Target, a BrnT family toxin from Alphaproteobacteria: MDDRWTWDPIKAERNLAKHRVSFELAALVFQDPMQLTFDDPERSEMRFRTLGSVGGAVLVVAHTCPTETEPGRIISARRATPRERRMYHEKP

Starting binder, a nanobody: QVQLVETGGGLVQAGGSLRLSCAASGSTVSTYAMGWFRQAPGKEREFVATINRNGGRTYYADSVKGRFTISRDNGKNMVYLQMHSLKPEDTAIYYCAASGFYGVISARLYRYWGQGTQVTVSS

Computed backbone of the complex, before any changes:
């Protein structure tokens, strides 16, 4: 499931310019076994956010849900805020 | 591919404890993120706790932090929810669920669900 990601190249270029995170790097979040996926609170569509670590940085990737027959789409990616980094590192 | 059966629900007084068990068959729980969700009458199903695929990370809803503990026993193919300091607002049907994602809070990403076990906390 983690190797089934696609994206719009124009959105990828815009995201790199705005956030300094490539979608190639963002896709590596889905190989992080400590990733955490939740509903995107600011979207009404079937969209999700995944927190994960790549190269020591915690990223937040907005995406759709991959299915057995269709890849997921990466929509945006950025570095996590301090609150999101705490959520990623939280232990009970 | 995996069947989940919850047990251990019941009636308990406020401040009491219960341990819910989720027995898996048909596949091993070690290949899934496992979660507990609950649903009170007339409310949406809400996230309670999740334990990721490898068991190295747990996550809890704020309403249960410090009171509930999720764990798994891969050798017995079991997932547990230990509940302490129960409150009347914890009254709900509790569901065990499994997801192919590594760690998941969203109910919509859990594909396999048990039938649920009732927990009733009297005041």
């Amino acid at each position: 499931m983690d190797d089934r990601w696609t994206w719009d190249p124009i959105k990828a270029e815009r995201n790199l310019a705005k956030h300094r995170v490539s979608f190639e790097l963002a896709a590596l979040v889905f190989q992080d076994p400590m990733q955490l996926t939740f509903d995107d609170p600011e979207r009404s569509e079937m969209r999700f956010r995944t927190l994960g670590s790549v190269g020591g940085a915690v990223l937040v990737v907005a995406h759709t849900c991959p299915t057995e027959t269709e890849p997921g789409r990466i929509i945006s990616a950025r570095r996590a805020t301090p609150r999101e980094r705490r959520m990623y590192h939280e232990k009970p | 591919q995996v069947q989940l059966v919850e047990t251990g629900g019941g009636l308990v007084q406020a401040g009491g404890s219960l341990r819910l068990s989720c027995a898996a068959s048909g596949s091993t729980v070690s290949t899934y993120a496992m979660g507990w969700f609950r649903q009170a009458p007339g409310k949406e199903r809400e996230f309670v706790a999740t334990i990721n695929r490898n068991g190295g990370r747990t996550y809890y809803a704020d309403s249960v932090k410090g009171r509930f503990t999720i764990s798994r026993d891969n050798g017995k193919n079991m997932v547990y929810l230990q509940m302490h300091s129960l409150k009347p607002e914890d009254t709900a049907i509790y569901y065990c669920a499994a997801s192919g994602f590594y760690g998941v809070i969203s109910a919509r990403l859990y594909r396999y669900w048990g039938q649920g076990t009732q927990v009733t906390v009297s005041s």

The site on the target spans Asp32 to Asp39, a loop running into a strand, plus Met46, Phe48, Cys65 and the C-terminal stretch from Met87 to Pro92. Numbering is sequential along each chain, not by an antibody scheme. All structures and binding effects here are predictions, not experimental findings. Substitutions are always in the binder, and each variant is compared with the parent, the best design so far.

## Positions 101 and 109

In CDR3, Phe101 touches the target's Pro66, while Leu109 rests on its Thr37, Phe48 and Cys65. What do Phe101→Val and Leu109→Phe do?

The predicted effect is negative, and no reliable pose emerges. Phenylalanine may crowd leucine's space, though either substitution could be responsible.

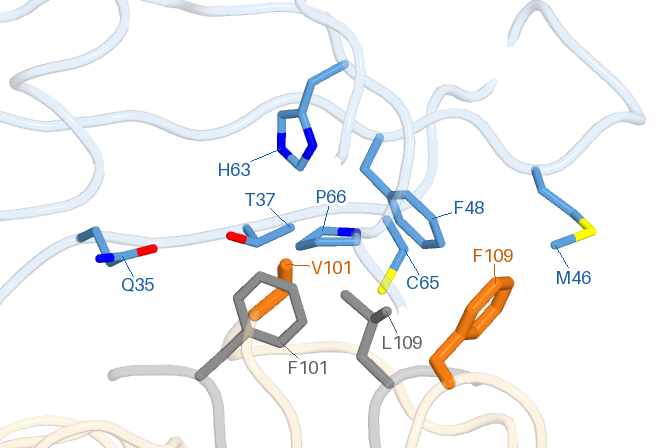
Phe101→Val and Leu109→Phe near the target's Phe48 and Pro66, with old side chains gray, new ones orange and target residues blue. Dashes in these pictures mark polar contacts in a single prediction; the description keeps to bonds found in a majority of the models.

## Positions 54 and 108

Asn54 in CDR2 grazes the target's Pro33 and Met34. Arg108 in CDR3 forms a salt bridge with its Asp39 and contacts Met46 and Phe48. How do Asn54→Tyr and Arg108→Tyr fare?

The pair has a negative predicted effect, leaving the pose uncertain. Removing the positive charge beside Asp39 is a plausible cause.

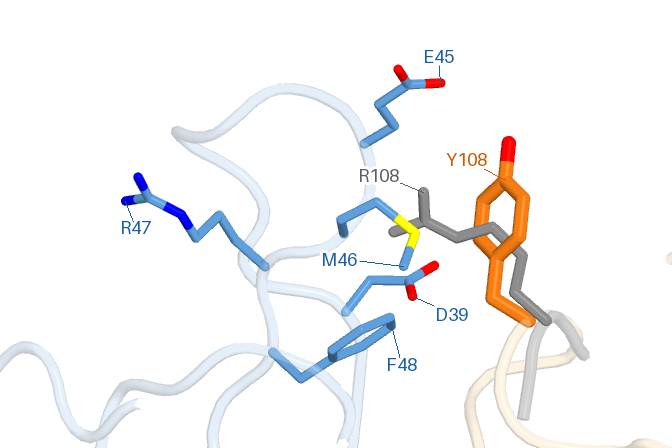
Arg108→Tyr with the target's Asp39, Met46 and Phe48.

## Positions 57 and 59

In CDR2, Arg57 hydrogen-bonds to the target backbone at Met34 and Tyr88, and Tyr59 lies against the target's Leu36 and Met87. What follows from Arg57→Lys and Tyr59→Leu?

A negative effect is predicted, without a dependable pose. Lysine offers fewer hydrogen-bond donors and leucine lacks a ring, so either might loosen the fit.

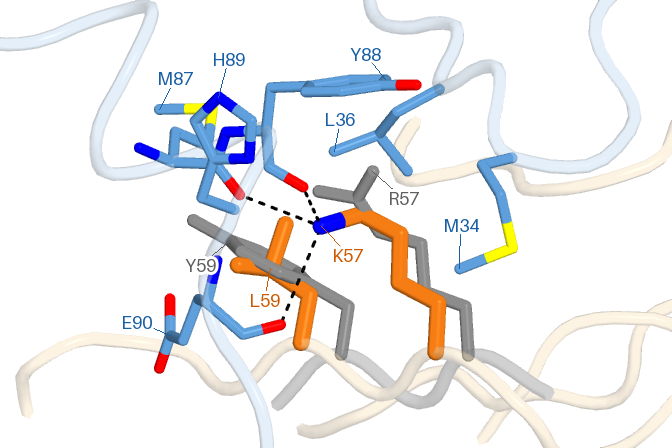
Arg57→Lys and Tyr59→Leu with the target's Met34, Leu36 and Tyr88.

## Positions 102 and 109

Tyr102 in CDR3 covers the target's Pro33 and Gln35, and Leu109 meets its Thr37, Phe48 and Cys65. What about Tyr102→Met with Leu109→Met?

The predicted effect is neutral, so the parent stays. Both methionines keep the old contacts, and Phe101 gains the target's Phe30. Flexible, nonpolar side chains apparently suffice here.

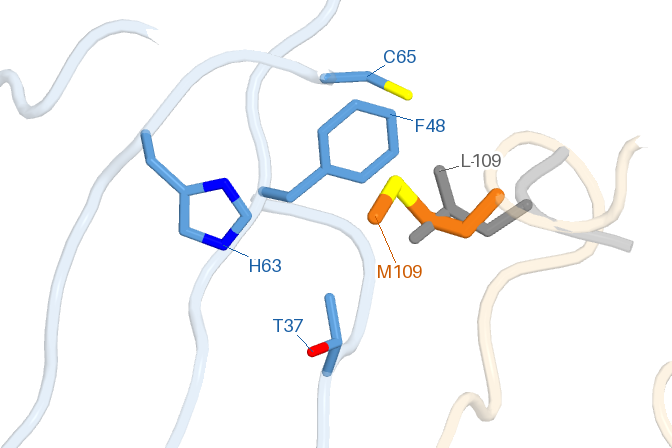
Leu109→Met with the target's Thr37, Phe48 and Cys65.

## Positions 57 and 103

Gly103 in CDR3 bonds backbone to backbone with the target's Thr37, while Arg57 reaches its Met34 and Tyr88. What comes of Arg57→Met and Gly103→Gln?

Their predicted effect is negative, and the binder cannot be placed reliably. Methionine cannot make arginine's side-chain hydrogen bonds, which may contribute.

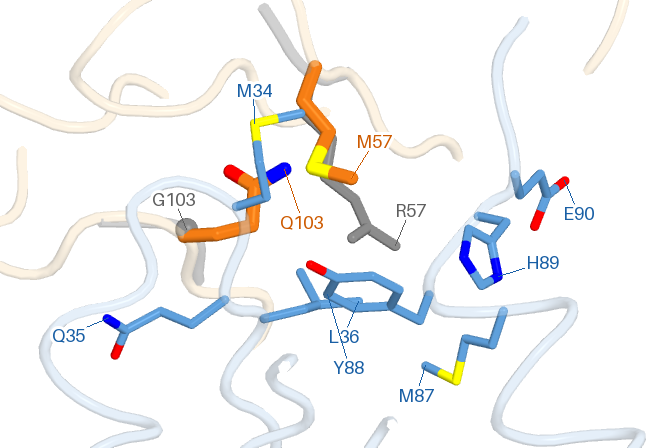
Arg57→Met and Gly103→Gln, laid onto the parent's pose, near the target's Met34 and Tyr88.

## Positions 103 and 105

Gly103 and Ile105 both hydrogen-bond to the target's Thr37 backbone, and Ile105 also contacts its Leu36 and Phe38. How do Gly103→Arg and Ile105→Val compare?

The predicted effect is positive, making this variant the parent. Both Thr37 bonds survive, and Val105 still meets Phe38. Arg103 lies against Leu36 and adds hydrogen bonds to the target backbone at Met34, Gln35 and Tyr88. Arg57 gives up its bond to Tyr88, and Phe101 leaves the target's Pro66. Arginine's reach likely helps, perhaps with valine making room.

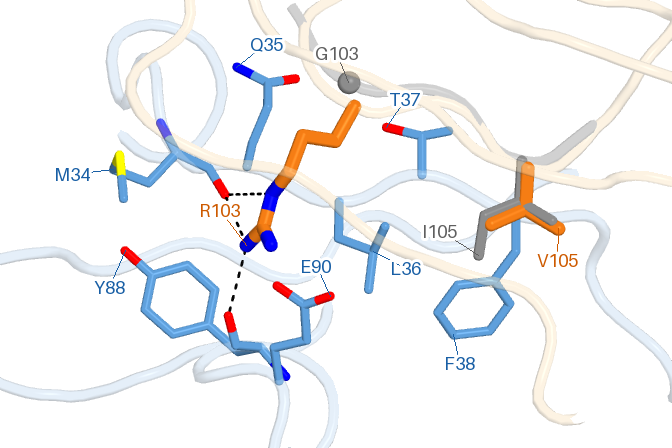
Gly103→Arg and Ile105→Val with the target's Met34 to Phe38 and Tyr88.

## Positions 103 and 109

Arg103 now links the target's Met34 and Tyr88, and Leu109 still sits against its Phe48. What happens with Arg103→Thr and Leu109→Phe?

A strongly negative effect is predicted, with no trustworthy pose. Threonine is probably too short for that link, and Phe109 again accompanies a setback.

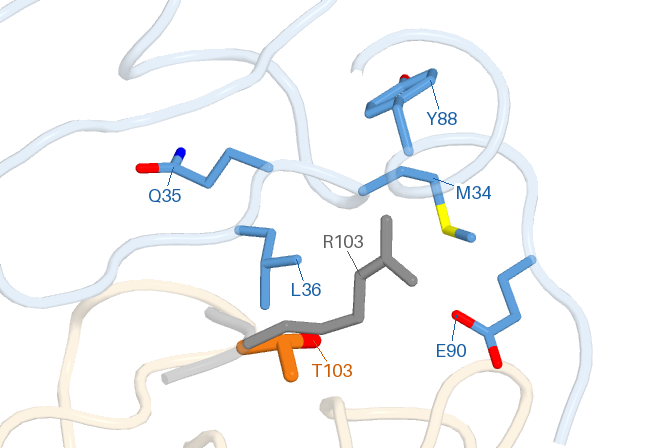
Arg103→Thr with the target's Met34, Leu36 and Tyr88.

## Positions 100 and 102

Gly100 in CDR3 has no lasting target contact, whereas Tyr102 touches the target's Pro33 and Gln35. What do Gly100→Ser and Tyr102→Phe bring?

They have a positive predicted effect and are carried forward. Phe102 keeps both partners, suggesting the hydroxyl is dispensable, and Ser100 makes no steady contact. Arg108 gains a hydrogen bond to the target's Glu45 backbone. The contacts do not clearly explain the gain.

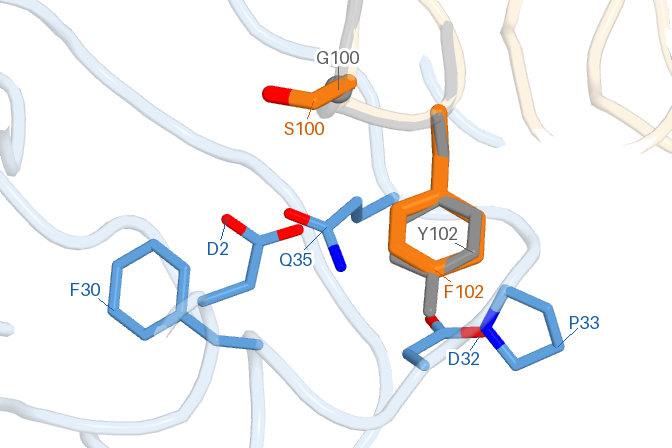
Tyr102→Phe and Gly100→Ser near the target's Pro33 and Gln35.

## Positions 57 and 109

Arg57 now leans on the target's Met34, and Leu109 on its Thr37, Phe48 and Cys65. What results from Arg57→Thr and Leu109→Thr?

The predicted effect is strongly negative, and the pose is unresolved. Short, polar threonine may cover both nonpolar patches poorly.

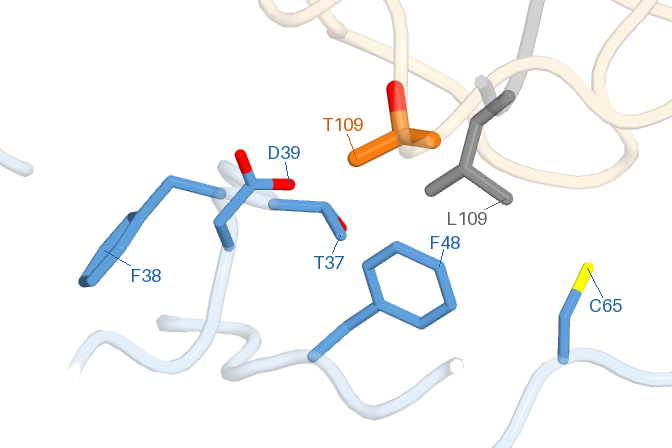
Leu109→Thr with the target's Thr37, Phe48 and Cys65.

## Positions 59 and 106

Tyr59 contacts the target's Leu36 and Met87. Ser106 in CDR3 hydrogen-bonds to its Asp39 beside Phe48. How do Tyr59→Met and Ser106→Asn fare?

The prediction shows a large negative effect and no settled pose. Asparagine may be too bulky for serine's place, or the lost ring may matter.

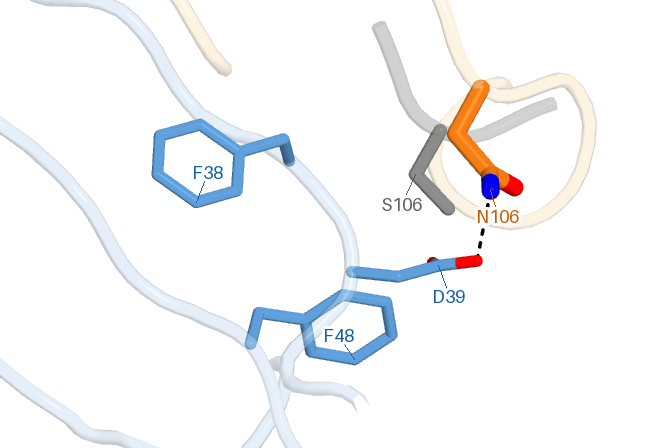
Ser106→Asn with the target's Phe38, Asp39 and Phe48.

## Positions 56 and 108

Gly56 in CDR2 makes no steady target contact. Arg108 pairs with the target's Asp39 and touches its Glu45 and Phe48. What do Gly56→Asp and Arg108→Lys do?

Here the predicted effect is positive, giving a new parent. Asp56 brushes the target's Met34. Lys108 lies against its Met46 and Phe48, keeping the charge but showing no salt bridge in this model. These contacts leave the improvement unexplained.

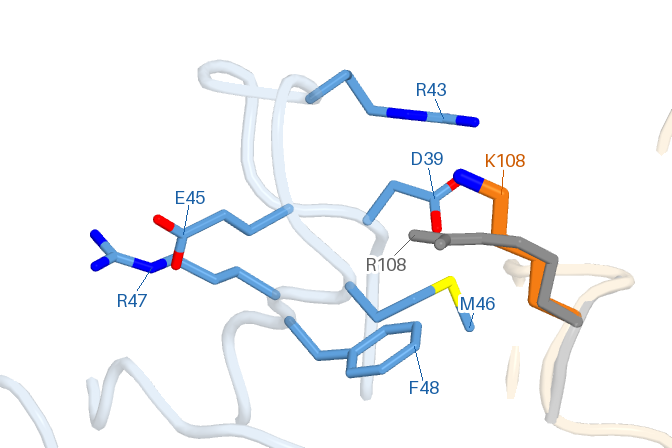
Arg108→Lys with the target's Asp39, Met46 and Phe48.

## Positions 106 and 109

Ser106 bonds to the target's Asp39 and, like Leu109, touches its Phe48. What follows from Ser106→Ala and Leu109→Ser?

Their predicted effect is strongly negative, with no credible pose. Alanine removes a hydrogen-bonding hydroxyl and serine removes nonpolar bulk, and either loss could be costly.

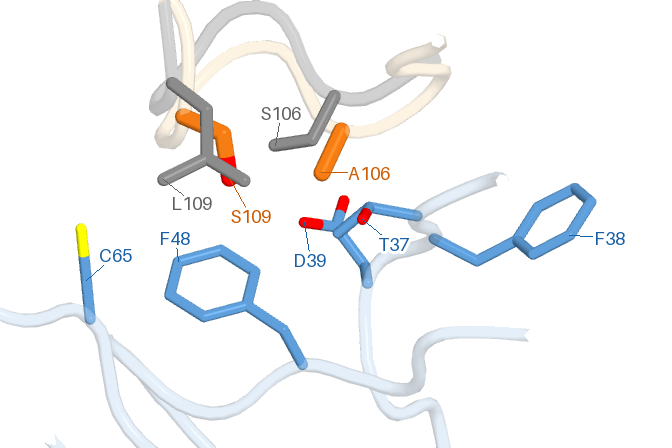
Ser106→Ala and Leu109→Ser with the target's Asp39 and Phe48.

## Positions 59 and 106 again

Tyr59 now contacts the target's Leu36, Phe38, Met87 and Glu90, and Ser106 still bonds to its Asp39. What about Tyr59→Phe with Ser106→Asn?

A large negative effect is predicted, and the placement is unreliable. Keeping the ring does not rescue Asn106, which casts suspicion on asparagine, although both variants also lose tyrosine's hydroxyl.

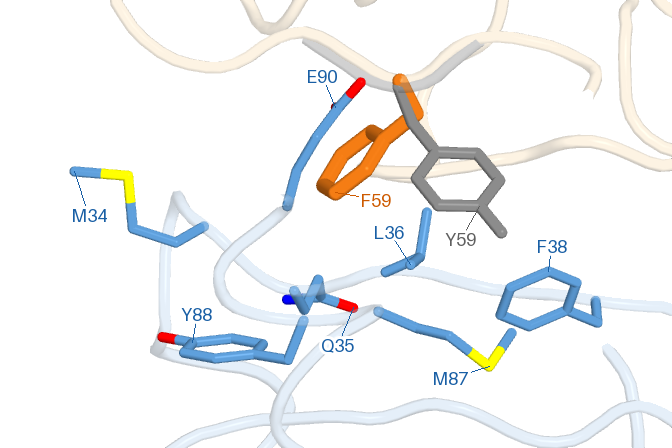
Tyr59→Phe, laid onto the parent's pose, with the target's Leu36, Phe38 and Met87.

## Positions 56 and 103

Asp56 only skims the target's Met34, while Arg103 bonds to its backbone at Met34, Gln35, Thr37 and Tyr88. What comes of Asp56→Tyr and Arg103→Tyr?

The predicted effect is sharply negative, without a convincing pose. A rigid ring probably cannot reproduce arginine's side-chain hydrogen bonds, though Tyr56 may share the blame.

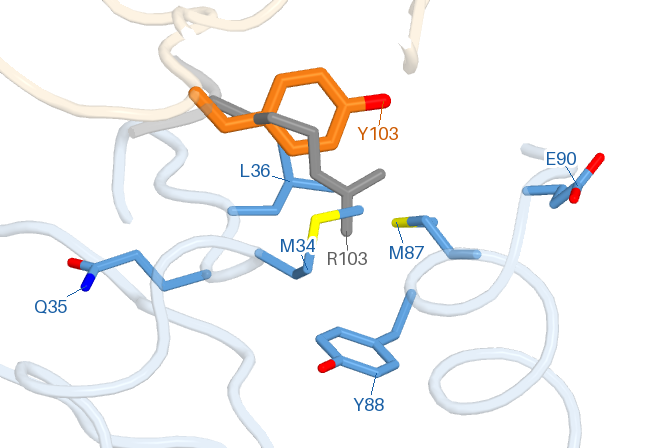
Arg103→Tyr with the target's Met34, Leu36 and Tyr88.

## Positions 58 and 101

Thr58 in CDR2 lightly touches the target's Glu90, and Phe101 now rests on its His63. How do Thr58→Ile and Phe101→Gly compare?

A positive effect is predicted, and this variant becomes the parent. Ile58 bonds backbone to backbone with Glu90 and lies along the target's Glu90, Lys91 and Pro92, while Gly101 just brushes its Pro33. The binder's framework Lys65 regains a salt bridge with Glu90. A better grip on the target's tail may outweigh Arg57 approaching the like-charged Lys91, Lys108 leaving Phe48 and Leu109 leaving Thr37.

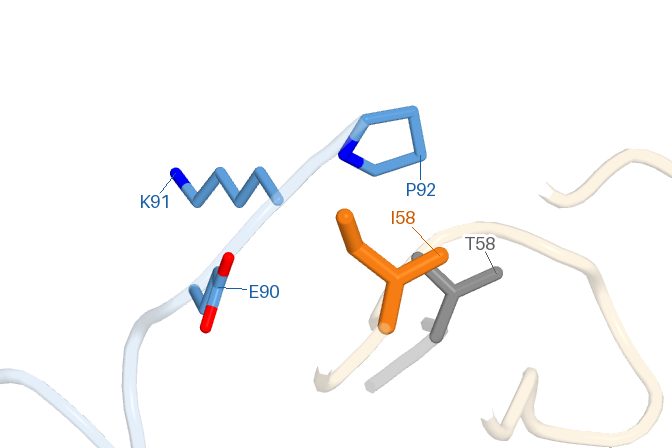
Thr58→Ile with the target's Glu90, Lys91 and Pro92.

## Positions 58 and 109

Ile58 lines the target's Glu90 to Pro92, and Leu109 touches its Phe48. What do Ile58→Leu and Leu109→Gln do?

The predicted effect is strongly negative, although most contacts persist. Leu58 keeps the backbone bond but loses its packing against Glu90, Gln109 still meets Phe48, and Arg103 gains packing on the target's Tyr88. A polar amide may suit Phe48 poorly, but the contacts alone do not explain so large a drop.

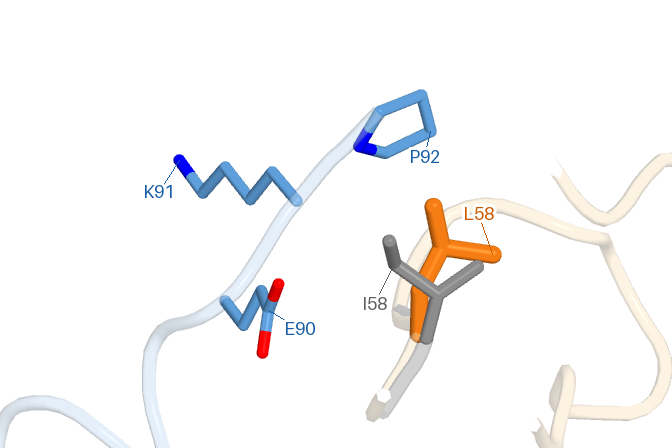
Ile58→Leu with the target's Glu90, Lys91 and Pro92.

## What this target wants

The best design carries Gly56→Asp, Thr58→Ile, Gly100→Ser, Phe101→Gly, Tyr102→Phe, Gly103→Arg, Ile105→Val and Arg108→Lys. It is predicted to be far better than the start, with a confidently modelled interface.

Final sequence: QVQLVETGGGLVQAGGSLRLSCAASGSTVSTYAMGWFRQAPGKEREFVATINRNGDRIYYADSVKGRFTISRDNGKNMVYLQMHSLKPEDTAIYYCAASSGFRVVSAKLYRYWGQGTQVTVSS

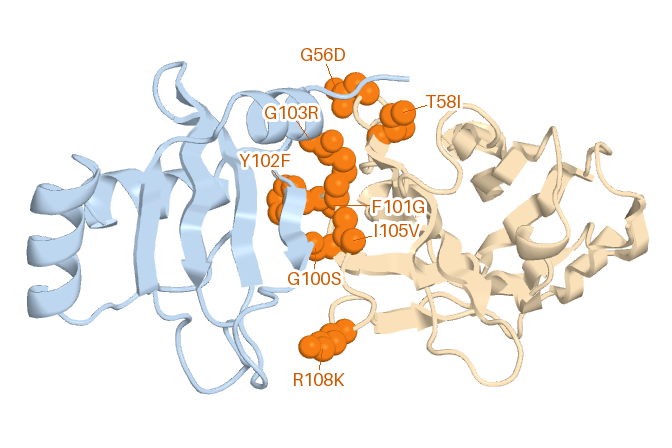
The final complex, with the target pale blue, the binder pale orange and side chains that differ from the start as orange spheres.

Substitutions came in pairs, so individual preferences remain inferences. In CDR3, the predictions favor backbone pairing with the target's Thr37, with Arg103 reaching its backbone at Met34, Met87 and Tyr88. They favor nonpolar Phe102 over the target's Pro33, Val105 on its Phe38, and leucine or methionine at 109 against its Phe48. The target's Asp39 appears to want small, hydrogen-bonding Ser106 and a positive charge at 108, where lysine forms a salt bridge in the final model.

Elsewhere, the predictions favor keeping Arg57 by the target's Met34 and Tyr59 on its Leu36 and Met87, with Ile58 and Lys65 holding its tail. They argue against polar or aromatic residues at 109, tyrosine at 108, and replacing Arg57, Tyr59, Arg103 or Ser106.